User: The target is the Type I restriction enzyme R protein N-terminal domain-containing protein from Apibacter.

Target sequence: MELPILNFPEKYDFEIKEKNSFWYIFDEVRKKWLILTPEEWVRQHIVRFIKSEKNTPDSAFVIEKKIELNRQIKRLDILLYKKSDPWVLVECKAPEIQISRKTFEQAARYNINVKATYILLTNGLQHIYFHYNSSKNEYMIVSDFDW

Starting minibinder: MLRLAIRHSGLAGVAVVVEAPDERALRAAARFVRDLFDDPERADEPTTYEFLEVDGERRRVLRTLYSAAALEEYLR

Structure prediction before any mutation:
């Protein structure tokens, strides 16, 4: 199995195993084995990246949270909480998928109800940060999020 | 500080903003956002590009462009 090399400052150690011709990666936040897809590879990297750069505890992450939007159930990729406040909404894509306006629109639509202070869009190769100013309904492109 | 605020009619009420310390940096940031948000399926979407000078709480509008073509010419 070949996994793409992603754009992160470190090589993180992951628990990876093969069973019945499928590859699995261990999610340390959710404490379970997941099928290793290109998008899951990105998701696991961004969690390790945030933990390493910001010293966030596992308990600050909610991964693949289900929310209701317009009477439909939607699944967020990652929501990082700062204490009880939704702080960063992360939308992950597989590395072969270009980050686009549609990517931003999806995250911003989810953020109407979530109201996270930051949005982070990533495909593991490109990482784009937005800071949300709720009083002006503006998203400013920034280089990082505050913690 | 210089700022570009971009408003697409399809994103009702939401602006995407880039900020830069000078015009050269702002133009580079504007090109990045143009490329990120380029959508051929929405070529006719009304869009505004508002350039501002921001000094503390003061804001002064320097220029407003009303189309992607005008933005392209400005960035040339």

Model: All structures and binding effects here are computed by a model, not measured.

User: What does V17A+E19Y+F32M+E45I do? Binder V17 and E19 touch target M140, V17 also meets E138 and pairs with the Y139 and I141 backbones, F32 touches I128, and E45 forms a salt bridge with R101.

Model: It scores far below the start, with no reliable pose. Lost packing and charge pairing may both contribute.

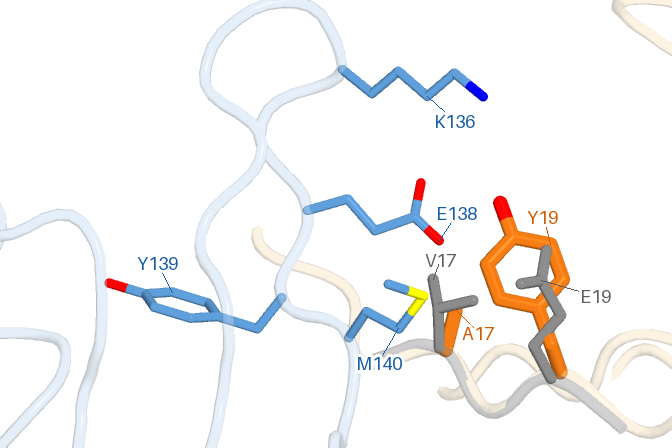
V17A and E19Y near target K136, E138, Y139 and M140, with old side chains gray, new ones orange and target residues blue. In every panel, a dashed line is a polar contact in that particular model; only those that persist from model to model count as bonds in the text.

User: And V18L+P21A+R42E+A69R on the start? Binder V18 touches target I141, R42 pairs with E105 beside the like-charged R101, and P21 and A69 lack steady contacts.

Model: This is predicted to be neutral, so the start stays. L18 keeps I141 and E42 pairs with target R101, but binder H8 and L36 lose hydrogen bonds to R101, perhaps offsetting the gain.

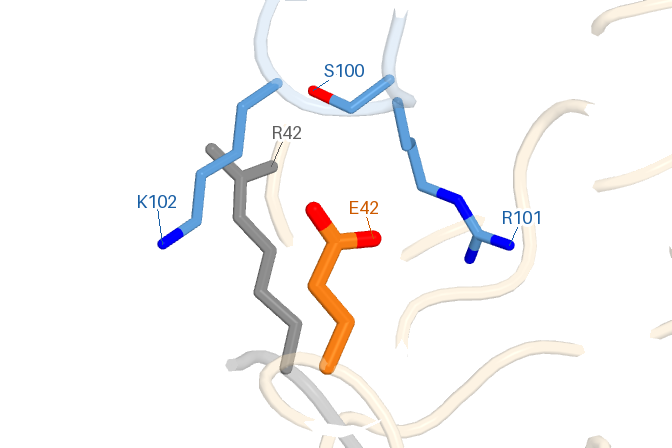
R42E near target S100, R101 and K102, with the old binder overlaid on the new pose.

User: What about V18I+T47I? Binder V18 lies against target I141, while T47 has no steady partner.

Model: It scores level with the start and is not kept. I18 still meets I141, which seems to accept several branched hydrophobic neighbors.

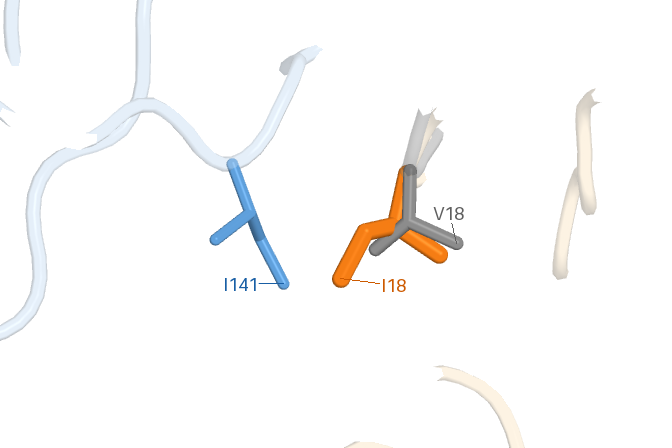
V18I beside target I141.

User: How does G10L+L11Q+F32A+E45S fare? Binder G10 grazes target R101, L11 touches E105, F32 touches I128, and E45 pairs with R101.

Model: The calculation strongly disfavors it and finds no trustworthy pose. Binder F32 and E45 are again replaced together, so their effects remain entangled.

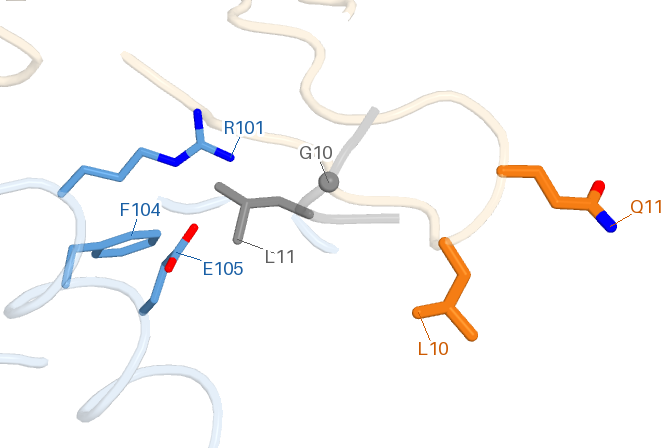
L11Q and G10L near target R101, F104 and E105, with the variant overlaid on the earlier pose.

User: And R7I+L11H+V14K+E19K? Binder R7 brushes target E138, while L11, V14 and E19 touch E105, Y139 and M140, respectively.

Model: It is expected to be a much weaker binder than the start. I7 and H11 lack steady contacts, K19 keeps M140, and K14 only skims target F104, A108 and I112. That hydrophobic patch probably suits a charged lysine poorly.

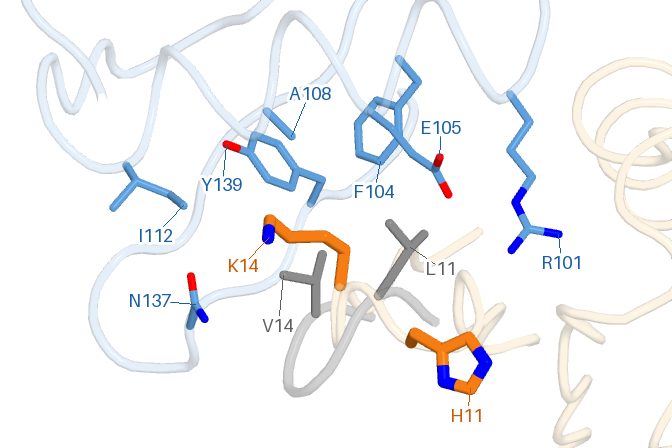
V14K and L11H near target R101, F104, E105, A108, I112, N137 and Y139.

User: What about L11D+L36Q? Binder L11 touches target E105, and L36 lies against I99, S100 and I128, with a backbone bond to R101.

Model: The predicted effect is neutral, and the start remains. D11 sits near the like-charged E105, while Q36 keeps I128 and hydrogen-bonds to Q126 and the I99 backbone. These bonds may compensate for lost packing.

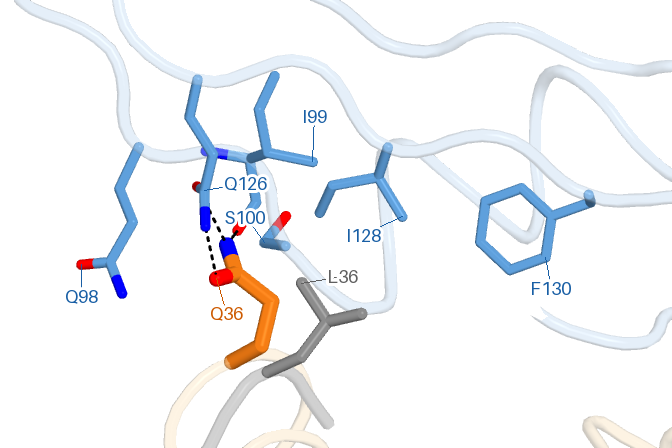
L36Q near target Q98, I99, S100, Q126, I128 and F130.

User: And L11M+G13Y+E19K+F32A? Binder L11, E19 and F32 touch target E105, M140 and I128, respectively, and G13 makes a backbone hydrogen bond to N137.

Model: It scores far below the start, without a dependable pose. All three designs replacing binder F32 share this result, suggesting its ring matters, though each carries other swaps.

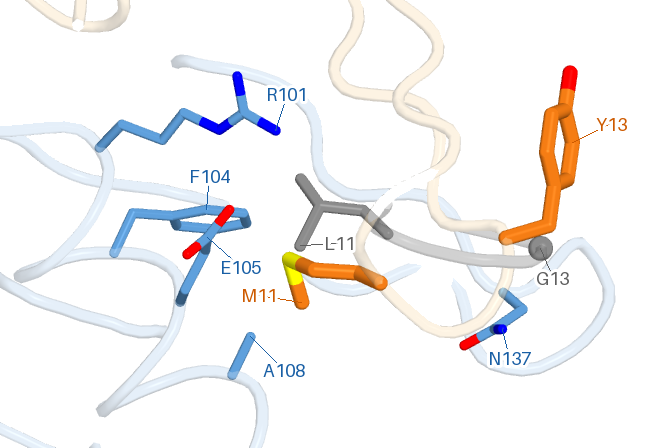
L11M and G13Y near target R101, F104, E105, A108 and N137.

User: How about L11F+V14A+V18I+E19D? These binder residues touch target E105, Y139, I141 and M140, in that order.

Model: It scores above the start and becomes the best design so far. F11 spans target R101, F104 and E105, A14 meets N137 and Y139, I18 keeps I141, and D19 only grazes M140. Binder A12 also gains A108 and I112, and V16 gains F130. A larger ring beside a smaller residue may seat the loop more snugly, though no swap is isolated.

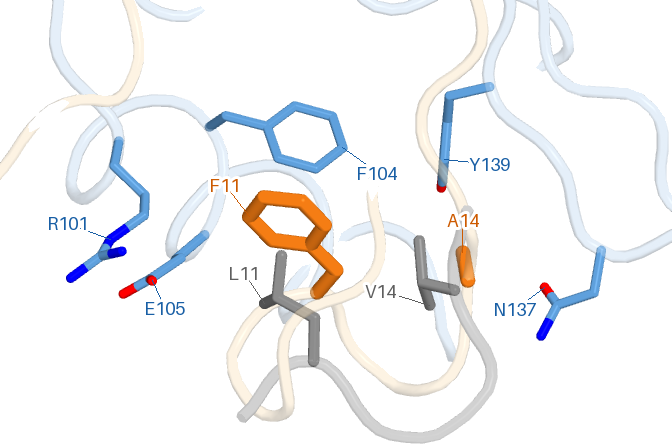
L11F and V14A near target R101, F104, E105, N137 and Y139.

User: From there, what does R3Q+F11Y+F37Y+E45D do? Binder R3 pairs with target E138 and E45 with R101. F11 and F37 both touch R101 and F104, plus E105 and F130, respectively.

Model: It is predicted to be strongly deleterious. D45 keeps its salt bridge, but Q3 loses its own, Y11 merely brushes A108, and Y37 retains only R101. Added hydroxyls may fit poorly around target F104.

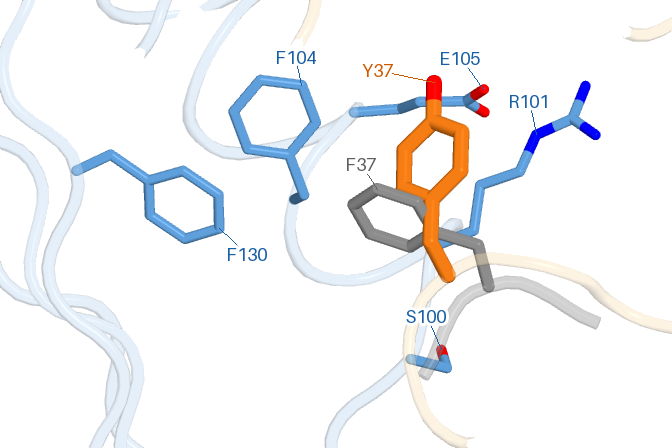
F37Y near target S100, R101, F104, E105 and F130.

User: And R3Q+A15S+V33A+F37V? Binder R3 pairs with target E138, A15 bonds to the N137 and Y139 backbones, V33 grazes I141, and F37 covers R101, F104 and F130.

Model: This falls far below the best design so far. S15 preserves the backbone bonds, but Q3 and A33 lack steady contacts, and V37 only skims S100 and R101. Valine is probably too short to replace the ring.

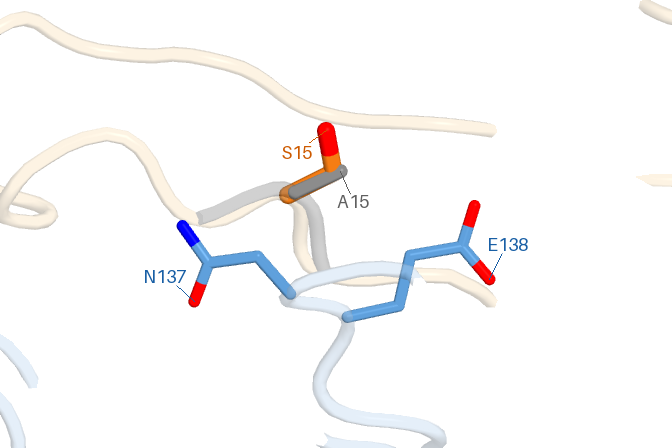
A15S near target N137 and E138.

User: What about R3Q+G13S+A15P+R42K? Binder R3 pairs with target E138, G13 and A15 bond to N137, A15 also to Y139, and R42 pairs with E105 beside R101.

Model: The calculation disfavors it. S13 keeps its bond, but Q3 and K42 lose the salt bridges. P15 touches E138 and loses the N137 bond, plausibly because proline has no backbone NH to donate.

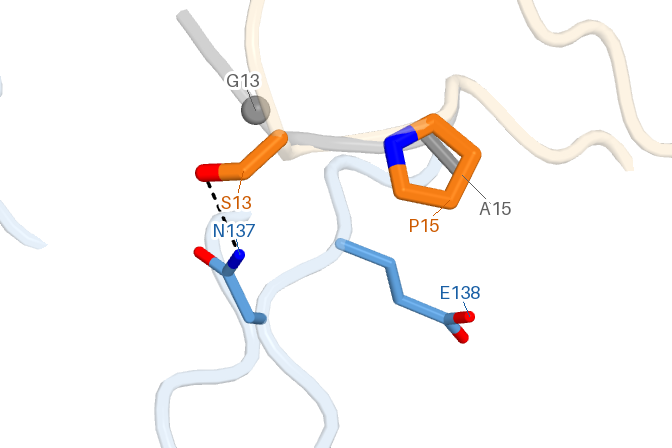
A15P and G13S near target N137 and E138.

User: And A14I+A15T+I18A+R42D? Binder A14 touches target N137 and Y139, A15 bonds to their backbones, I18 meets I141, and R42 pairs with E105.

Model: A much weaker binder is expected. I14 takes over backbone pairing with Y139, T15 lies against F130 and Y139, A18 loses I141, and D42 pairs with K102. The binder strand appears to slip out of register, perhaps because of its bulkier residues.

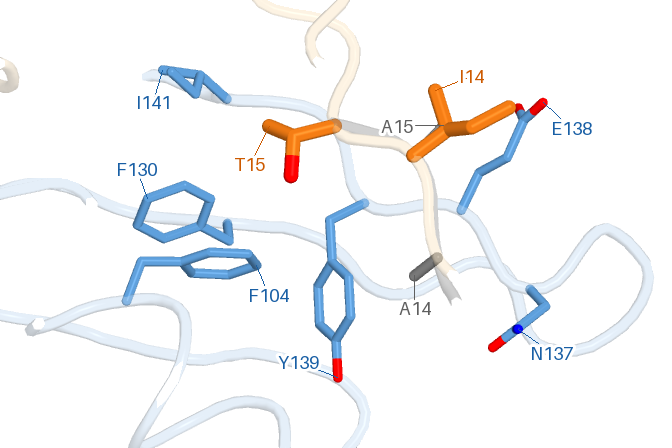
A15T and A14I near target F104, F130, N137, E138, Y139 and I141.

User: How does D39W+R59W fare? Binder D39 forms a salt bridge with target R101, and R59 has no steady contact.

Model: It scores below the best design so far. Neither tryptophan finds a steady partner, so the R101 bridge is probably lost for little return.

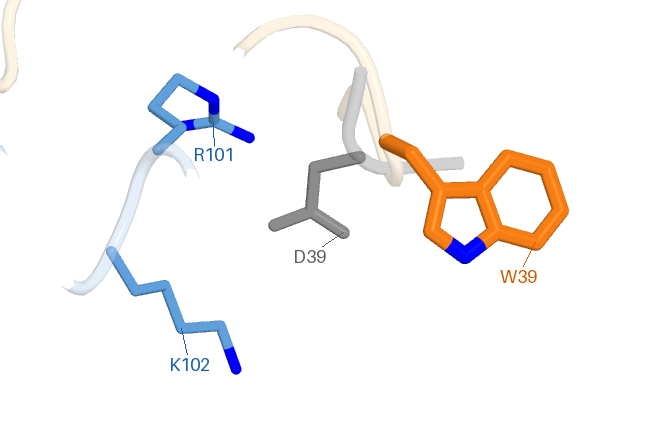
D39W near target R101 and K102.

User: And F11Y+V16A+V17A+T47L? Binder F11 covers target R101, F104 and E105, V16 meets F104, F130 and I141, V17 touches E138 and M140, and T47 grazes R101.

Model: The prediction is strongly deleterious. The pose shifts, Y11 loses steady contact, and A16 only brushes F104 and Y139. A17 keeps M140 and its backbone bonds, and L47 touches R101. Alanines likely leave the hydrophobic surface underfilled.

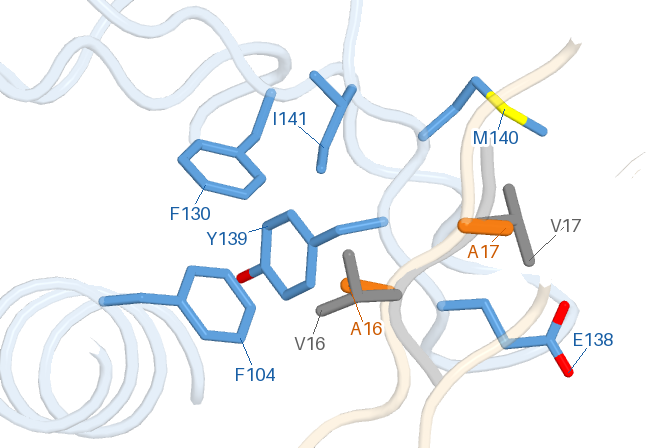
V17A and V16A near target F104, F130, E138, Y139, M140 and I141.

User: What about V33A+R42D? Binder V33 grazes target I141, and R42 pairs with E105 near the positive R101.

Model: The calculation favors it, making it the best design so far. A33 has no steady contact, D42 forms a salt bridge with R101, and binder H8 gains hydrogen bonds to R101 and E105. Turning repulsion into attraction may help, but both swaps also appear in disfavored designs, and R42E came in a neutral one, so context seems to matter.

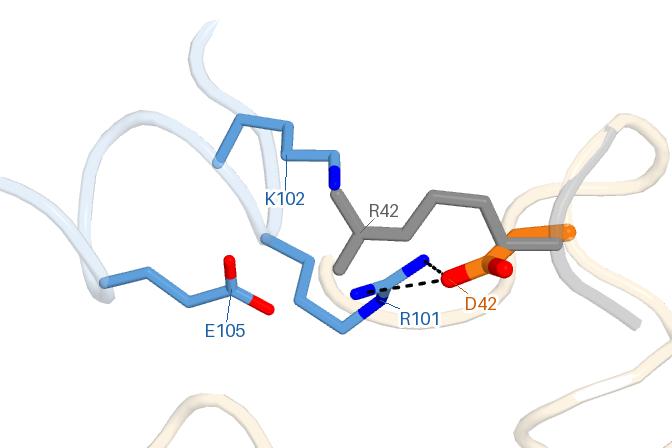
R42D near target R101, K102 and E105.

User: On that design, what does F11D+V17M do? Binder F11 covers target R101, F104 and E105, and V17 touches E138 and M140.

Model: It scores far lower. M17 keeps valine's contacts, while D11 loses R101 and puts negative charge beside E105. Losing the ring is the likelier cause. L11D came in a neutral design, so charge alone is an unconvincing explanation.

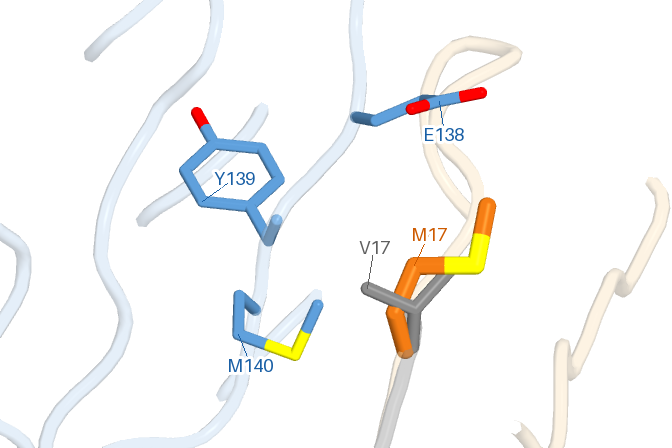
V17M near target E138, Y139 and M140.

User: And R3K+A12I+A15R+L36Y? Binder R3 sits near target K136, A12 touches I112, A15 bonds to the N137 and Y139 backbones, and L36 meets I99, S100 and I128.

Model: It is expected to bind more weakly than the best design so far. R15 adds a salt bridge with E138 and Y36 a hydrogen bond to Q126, but K3 lacks steady contacts, I12 only grazes the target, and binder R59 loses its E138 bridge. The contacts do not single out a cause.

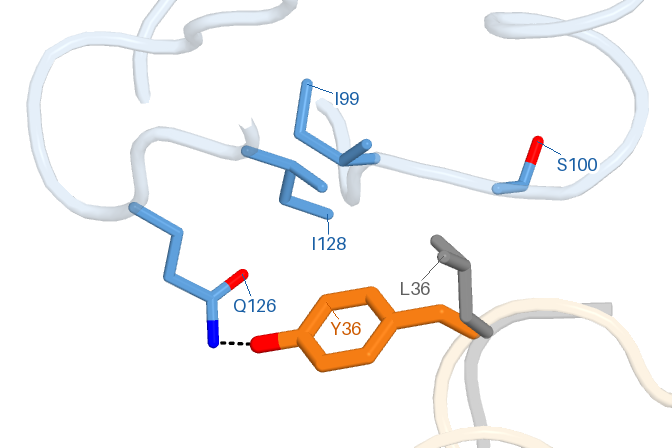
L36Y near target I99, S100, Q126 and I128.

User: Which design comes out best, and what does this target want?

Model: The highest-ranked design carries L11F+V14A+V18I+E19D+V33A+R42D and has a confidently predicted interface.

Final sequence: MLRLAIRHSGFAGAAVVIDAPDERALRAAARFARDLFDDPEDADEPTTYEFLEVDGERRRVLRTLYSAAALEEYLR

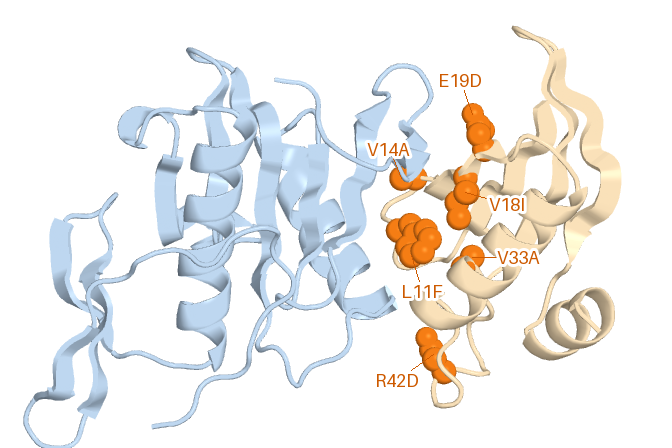
The whole final complex, with the target pale blue, the binder pale orange and side chains that differ from the start as orange spheres.

The predictions favor a binder strand whose positions 15 and 17 pair with the backbone of target N137, Y139 and I141. Small residues at binder 12 to 15 suit the approach, while V16, V17 and I18 cover target F104, F130, M140 and I141. Phenylalanines at binder 11 and 37 flank target F104, F32 meets I128 and I141, and position 36 appears to tolerate leucine or glutamine. Around target R101, the predictions favor binder D39 and D42, with H8 supplying hydrogen bonds.

They disfavor designs that replace those phenylalanines, even with tyrosine at 11 or 37, shrink binder 16 to 18 to alanine, put bulk at 14 or proline at 15, or remove the charge at 39. Since swaps always come in groups, each preference is an inference.